# Substitutions in a minibinder against an ImmA/IrrE family metallo-endopeptidase

The target was an ImmA/IrrE family metallo-endopeptidase from Carnobacterium.

Target sequence: MKDKANAIIKFYNSNNVTRIIDYLGIILLKSNLGNVKGFLQFYNNRYIIHVNHNIENESEIDMVIAHELAHYFLHKNMNCFEFNSNSLYFEDKIEKEANLFASELLLTDNMLLEEFIYLESFTIKDISNYFNLSYELVELKFETLKLDDSFFKEYKERTFEGEF

Starting binder sequence: MSDEEAFLEVVGSYGQYKGGIKLALEKRKKGKISEEFAQVQFALALRQFAEEAKDFLKNSKNPKYKKLVKELVDELVKEAKKALKEIKKIK

Computed backbone of the complex, before any changes:
């Protein structure tokens, strides 16, 4: 997820999701979605990101947009295969990937590095308040930064695979 | 920029990130930051260097420089693992 989010930031020279969707020609609509925060729709040869109209906080709107952008970049082609699949595990994996992508897009490594110089401690709550991002998104970002066996395995695989 | 100039920039960046890991370790030893915060700083140093290394490996045509950059990636991992072991001994 980090490599994909970084490539998008480099290509558009921005992590501003409203600018990114404008460049992509994706329509942003606010509507009554009940309990749903947002979703991605393909209709009339256009992609549309729907955001629930009850979400007024601009930072929360951006988090919804970033999540739906993950579906646009990573999952839009999987709709054909999902028609023949009925696994709840598969759907849960897709949403986890979208959340990981959103965390890497909205809270970049550089954003953290620039602030860590000036601070002796940073809690997840401090980061959430400082950047106006949800606690859950910041928590997910910090899970990607834990130095466990998964981190080191992924680190070498991604660095040397030459996927770019 | 020449392949040699790009390589030398990667070597310099390696030194900066290695120094950053060592600095975070020293702050943890002095009790100025938490173990979790030190680990985050190690992780960020590793991820930032990996981006620079991948960019160099993608663009370089010199197999000798590419081999050396791969070795620097491995060396920074060793430095971070060593630092991680040291902060976990602090109880």
């Amino acid at each position: 997820m980090k490599d994909k989010a970084n490539a998008i930031i480099k290509f558009y020279n921005s992590n501003n999701v409203t600018r990114i969707i404008d460049y992509l020609g994706i329509i942003l609509l606010k509507s009554n979605l009940g309990n749903v925060k947002g979703f991605l729709q393909f209709y009339n040869n256009r992609y549309i990101i729907h955001v629930n109209h009850n979400i007024e906080n601009e930072s929360e709107i951006d988090m919804v947009i970033a999540h739906e952008l993950a579906h646009y970049f990573l999952h839009k082609n999987m709709n054909c295969f999902e028609f023949n699949s009925n696994s709840l595990y598969f759907e849960d994996k897709i949403e986890k990937e979208a959340n990981l992508f959103a965390s890497e897009l909205l809270l970049t490594d550089n954003m953290l590095l620039e602030e860590f110089i000036y601070l002796e401690s940073f809690t997840i709550k401090d980061i959430s308040n400082y950047f106006n991002l949800s606690y859950e998104l910041v928590e997910l970002k910090f899970e990607t930064l834990k130095l466990d066996d998964s981190f080191f395995k992924e680190y070498k695989e991604r660095t040397f695979e030459g996927e770019f | 920029m020449s392949d040699e100039e790009a390589f030398l920039e990667v070597v310099g960046s390696y030194g900066q990130y290695k120094g950053g890991i060592k600095l975070a370790l020293e702050k943890r030893k002095k009790g100025k930051i938490s173990e979790e915060f030190a680990q985050v700083q190690f992780a960020l140093a590793l991820r930032q260097f990996a981006e620079e290394a991948k960019d160099f490996l993608k663009n370089s045509k010199n197999p000798k420089y590419k081999k050396l950059v791969k070795e620097l990636v491995d060396e920074l991992v060793k430095e971070a693992k060593k630092a991680l072991k040291e902060i976990k001994k602090i109880k």

All structures and outcomes below were computed, and none was tested experimentally.

## Step 1. E51D and L57I

The binder with E51D and L57I was predicted to be comparable to the baseline, the starting design, and neither substitution was kept. In binder helix 2, the shorter D51 preserved the salt bridge to target K2 and added one to R158, but lost the hydrogen bond to N6 and lay near the like-charged D3. I57 packed on target F160 as leucine had. Gains and losses may have cancelled.

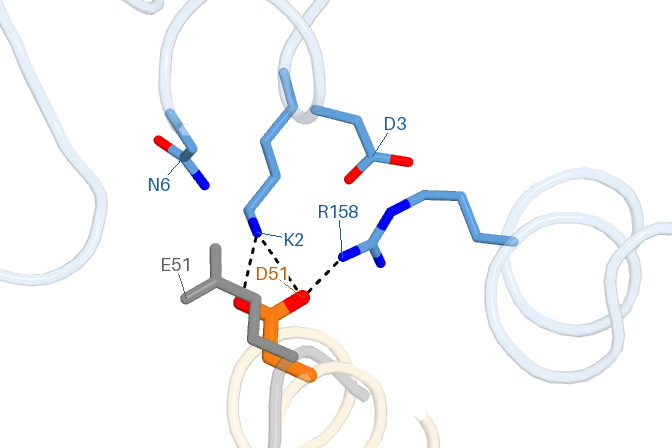
E51D near target K2, D3, N6 and R158, with the old side chain gray, the new one orange and target residues blue. Each close-up shows one of several predicted models, with close polar atoms joined by dashes; a bond that most other predictions lack is treated as absent in the text.

## Step 2. K54V and K70R

The predicted binding outlook for K54V with K70R was neutral, and the baseline stood. Valine at 54 gave up a salt bridge to target D3, but removed a like-charge pairing with R158 and packed against it instead. In binder helix 3, R70 exchanged packing on target F160 for a salt bridge to E163, so one ion pair in effect replaced another.

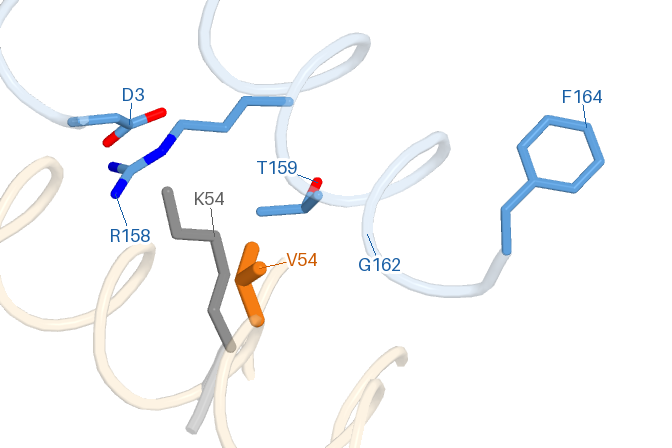
K54V with target D3, R158, T159, G162 and F164.

## Step 3. A43L and L57I

A43L with L57I was predicted to leave the binder holding the target far less tightly, and both were discarded. A43, in helix 2, had sat against target L145, L147 and F151. Leucine also reached K146, but binder V40 and L44 lost target F116, and I57 left F160. Because L57I had been tolerated in step 1, the likelier cause was extra bulk at 43 shifting the helix.

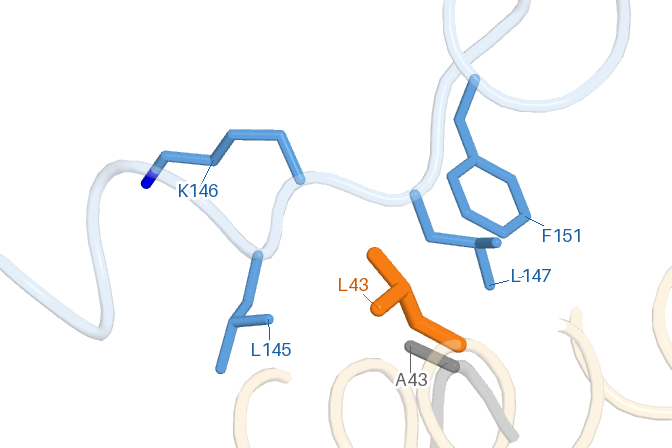
A43L with target L145, K146, L147 and F151.

## Step 4. L46V and V73F

The binder with L46V and V73F was a weaker predicted candidate than the baseline and was set aside. L46 had packed on target F151 and Y155, with a backbone hydrogen bond to Y155; the shorter valine retained only F151. In helix 3, F73 traded target T159 for K156, while binder V77 lost Y155. Poorer packing around this tyrosine was a plausible cost of either substitution.

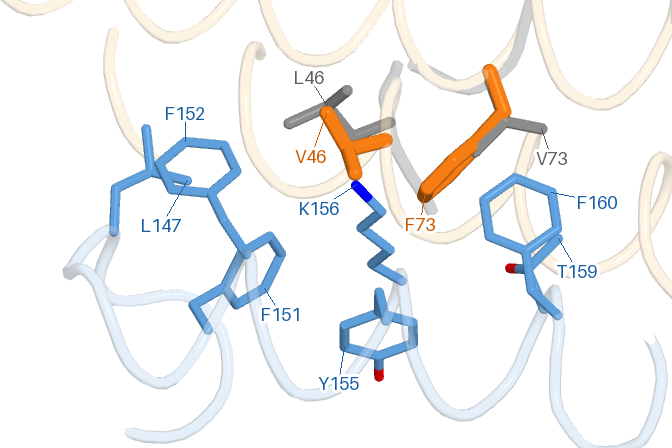
V73F and L46V with target residues including F151, Y155, K156 and F160.

## Step 5. S34R and A50S

The computed binding outlook for S34R with A50S was positive, and this design became the baseline. In helix 2, S50 kept alanine's packing on target Y155 and T159 and hydrogen-bonded to T159, adding a polar interaction with little extra volume. In the loop before that helix, R34 grazed target E120, F122 and T123, where serine had made no stable contact. Binder F37 also gained target I127 and F142. Either substitution could have contributed.

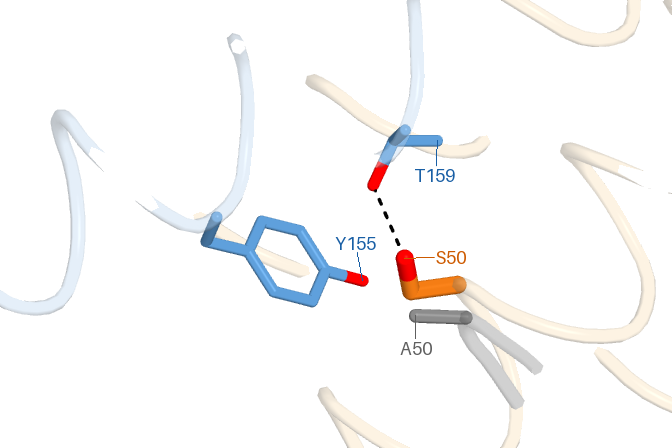
A50S with target Y155 and T159.

## Step 6. G20M and I33M

G20M with I33M probably left predicted binding about as tight as before, and neither was adopted. M20 reached from helix 1 to target L113, which glycine had not contacted, while loop residue M33 packed on target E120 as isoleucine had. The new hydrophobic contact may have been offset by binder F37 losing target I127 and binder V40 losing target F116.

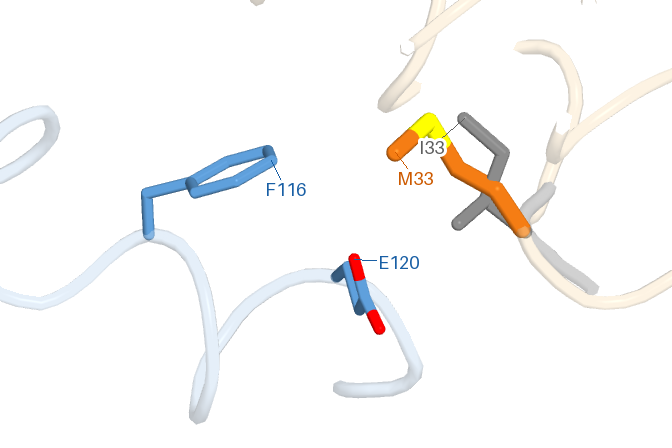
I33M with target F116 and E120.

## Step 7. F37E and R47I

The binder with F37E and R47I was predicted to be far weaker than the baseline and was rejected. F37 had covered a largely hydrophobic target patch that included F116, F122, I127 and F142; the charged glutamate found no lasting partner. R47 had formed salt bridges to target E104 and D109, which isoleucine could not make. The binder adopted a different pose, with I47 on target F39, suggesting that one or both original residues had anchored helix 2.

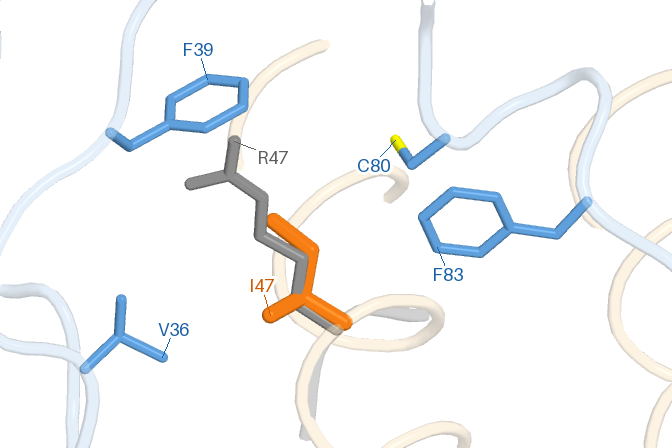
R47I with target V36, F39, C80 and F83, the old binder laid onto the new pose.

## Step 8. R34I and L57M

The predicted binding outlook for R34I with L57M was negative, so the baseline was retained. Of the light contacts R34 had made with target E120, F122 and T123, isoleucine kept only E120. M57 lay on target F164, whereas leucine had met F160 and E163. Binder F37 and V40 both lost target F116, so loosened hydrophobic packing may have been responsible.

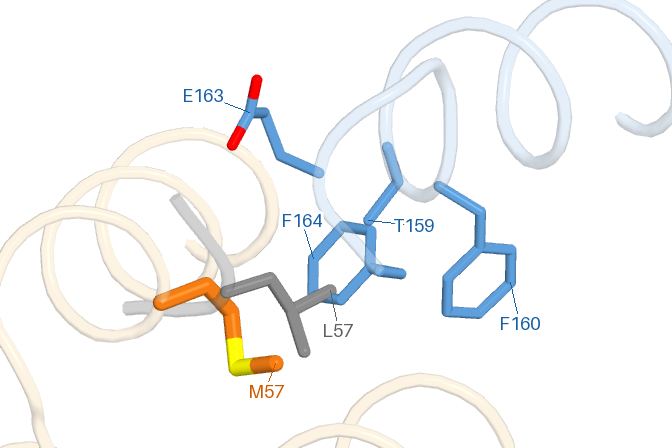
L57M with target T159, F160, E163 and F164.

## Step 9. R34M and A53E

R34M with A53E was expected to leave the binder far less tightly bound, and neither was carried forward. M34 lost arginine's light contacts with the target loop. In helix 2, A53 had brushed target T159, but glutamate made no stable contact, and binder S50 lost its hydrogen bond to T159. An acid may have been unwelcome near target E163, although the contacts did not account for so large a decline.

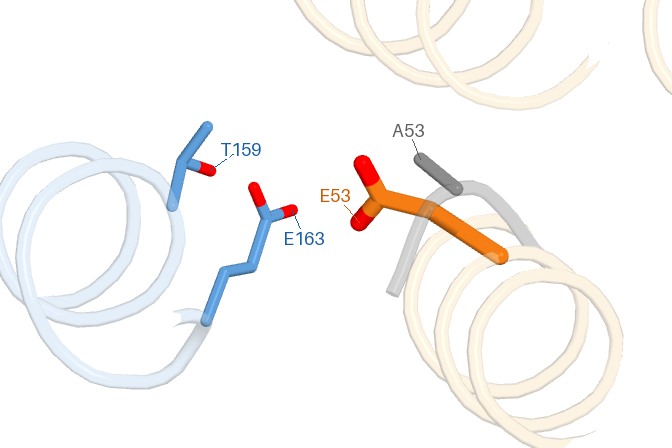
A53E with target T159 and E163.

## Step 10. A43F and D74E

The binder with A43F and D74E was a far weaker predicted candidate, and the baseline stayed. In helix 3, E74 preserved aspartate's salt bridge to target K156. F43 spread beyond alanine's partners, target L145 and F151, onto K2, T144, K146 and L147. Meanwhile, binder R47 lost its salt bridges to target E104 and D109 and paired with D3. The ring appeared to gain its contacts by displacing its neighbors.

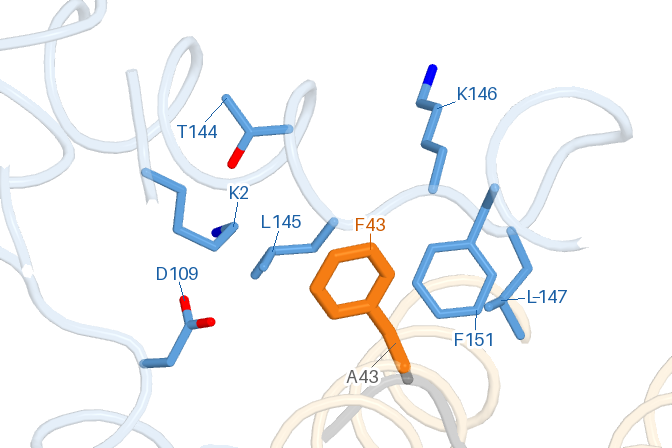
A43F with target residues including K2, D109, L145, L147 and F151.

## Step 11. Q39L and A43F

The computed binding outlook for Q39L with A43F was negative, and the pair was dropped. In helix 2, L39 could not reproduce glutamine's hydrogen bond to the backbone of target L147 and only skimmed that residue. F43 again extended to target K2, K146 and L147, while binder F37 lost target E120, I127 and F142. With steps 3 and 10, this suggested little room at position 43, though no variant changed it alone.

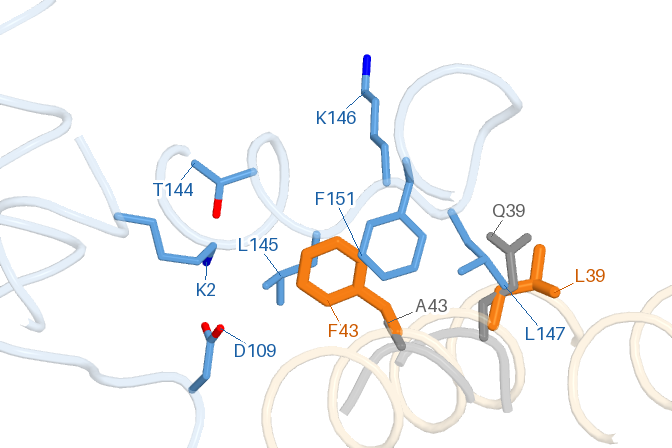
A43F and Q39L with target residues including K2, L145, K146, L147 and F151.

## Step 12. F37M and Q48F

F37M with Q48F was predicted to tighten binding, and the design became the new baseline. The flexible M37 kept target F116, E120, I127 and F142, exchanging F122 for L119. Further along helix 2, F48 extended glutamine's packing on target L113 to D109 and N110. Binder R34 now lay along target S121 to T123 and formed a backbone-to-backbone hydrogen bond with E120. A closer fit at 37, broader coverage at 48, or both could have explained the gain.

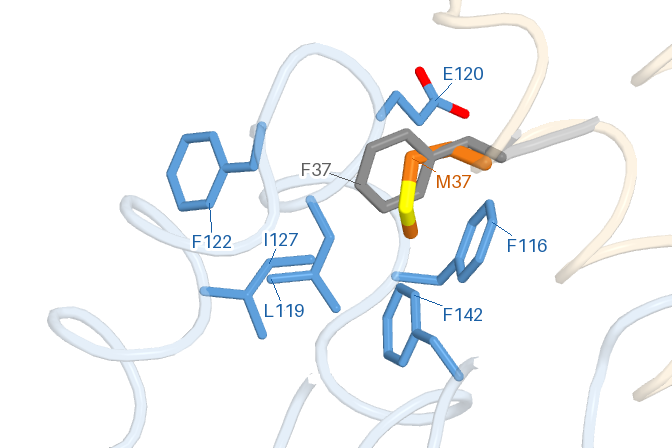
F37M with target F116, L119, E120, F122, I127 and F142.

## Step 13. V40L and L57K

The binder with V40L and L57K was predicted to be weaker than the baseline and was not kept. In helix 2, L40 had the same partners as valine, target F116, F142 and L145. K57 gave up leucine's packing on target F160, reaching F164 and hydrogen-bonding to the E161 backbone. Binder R34 also lost its hydrogen bond to the target F122 backbone. Replacing hydrophobic packing with an exposed polar contact may have been a poor trade.

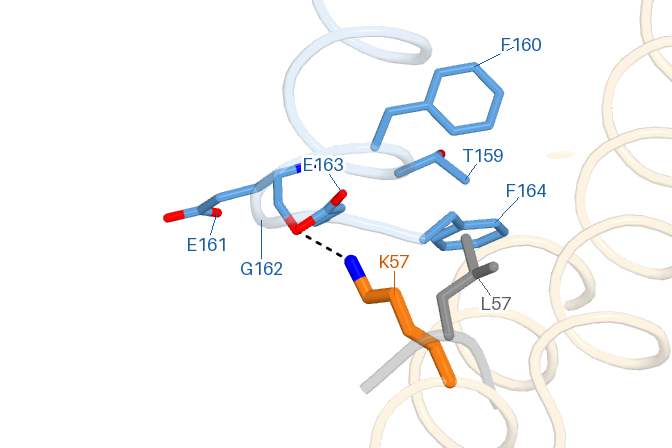
L57K with target T159, F160, E161, G162, E163 and F164.

## Step 14. R34K and K54I

The predicted binding outlook for R34K with K54I was negative, leaving the baseline in place. Despite keeping the charge, K34 lost the hydrogen bonds that R34 had made to the backbone of target E120 and F122, and only grazed E120 and T123. I54 packed on target R158 and T159 but forfeited the salt bridge to E161. Arginine's longer reach and multiple donors may have mattered, although the substitution at 54 could have shared the cost.

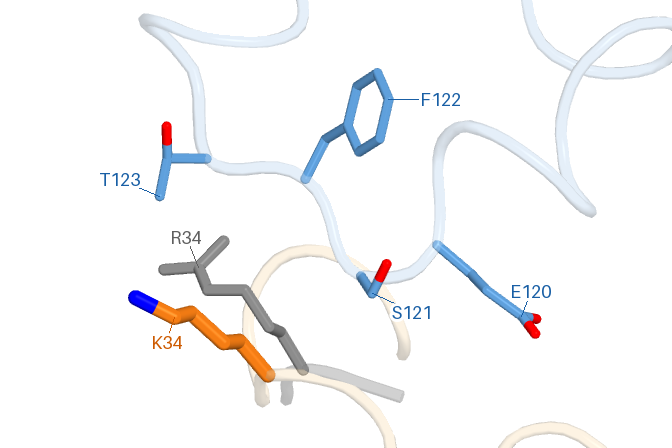
R34K with target E120, S121, F122 and T123.

## Step 15. V40L and V77L

V40L with V77L probably left predicted affinity about unchanged, and neither was adopted. L40 again matched valine's contacts. In helix 3, L77 kept target F152 and Y155 and added K156, while binder L46 lost its backbone hydrogen bond to target Y155. Both sites seemed to accept a slightly larger aliphatic residue, making L57K the likelier liability in step 13.

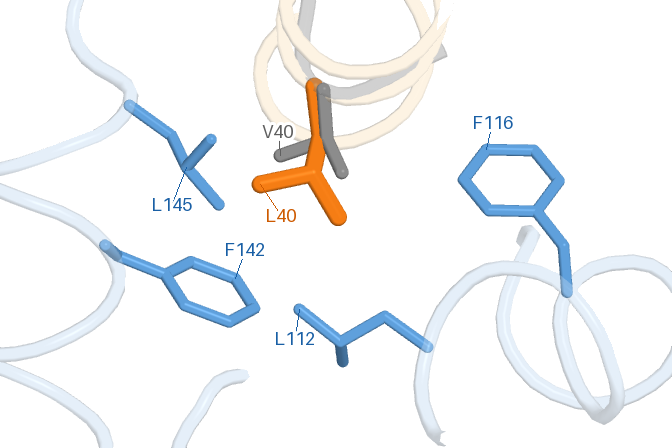
V40L with target L112, F116, F142 and L145.

## Step 16. L46W and L84W

The binder with L46W and L84W was predicted to be far weaker than the baseline and was discarded. W46 kept target F151 and Y155 and reached T159 and F160, but lost the backbone hydrogen bond to Y155. In helix 3, W84 left target L147 for F152. Binder M37 lost target I127, and binder L44 lost target L112 and F116, suggesting that the large rings had pushed helix 2 out of position.

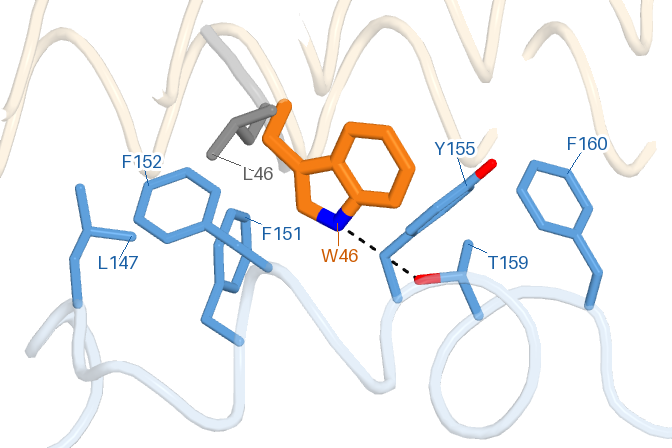
L46W with target L147, F151, F152, Y155, T159 and F160.

## Final design and what the predictions favored

The best design came from step 12 and carried S34R, F37M, Q48F and A50S. It was predicted to bind far better than the starting design, and its interface was modelled with confidence.

Final binder sequence: MSDEEAFLEVVGSYGQYKGGIKLALEKRKKGKIREEMAQVQFALALRFFSEEAKDFLKNSKNPKYKKLVKELVDELVKEAKKALKEIKKIK

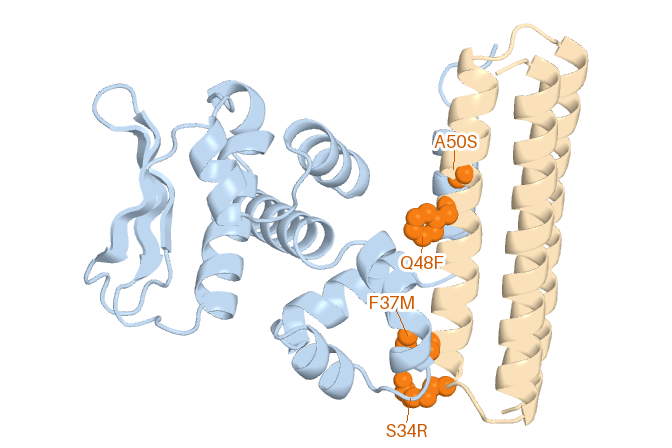
The final complex, with the target pale blue, the binder pale orange and side chains that differ from the start as orange spheres.

Because substitutions came in pairs, preferences at single positions remained inferences. Helix 2 carried most of the interface. The predictions favored hydrophobic residues at binder positions 37, 40 and 44, against the target surface formed by L112, F116, I127, F142 and L145. Methionine or phenylalanine suited 37, and valine or leucine suited 40. Phenylalanine at 48 covered target L113, while arginine at 47 supplied the salt bridge to target D109.

Against the target's C-terminal helix, the predictions favored leucine at binder position 46 on target F151 and Y155, serine at 50 hydrogen-bonded to target T159, and leucine or isoleucine at 57 on target F160. Helix 3 added aliphatic packing through 73, 77 and 84, and an acid at 74 facing target K156. In the binder loop, arginine at 34 was preferred beside target E120 to T123.

The predictions disfavored designs that enlarged A43, shortened or enlarged L46, replaced R34, or combined an acid at 37 with the loss of R47. Large rings at 73 and 84, glutamate at 53, and lysine or methionine at 57 appeared only in designs predicted to be weaker. Extra bulk was least promising where the new side chain's contacts came at the expense of its neighbors'.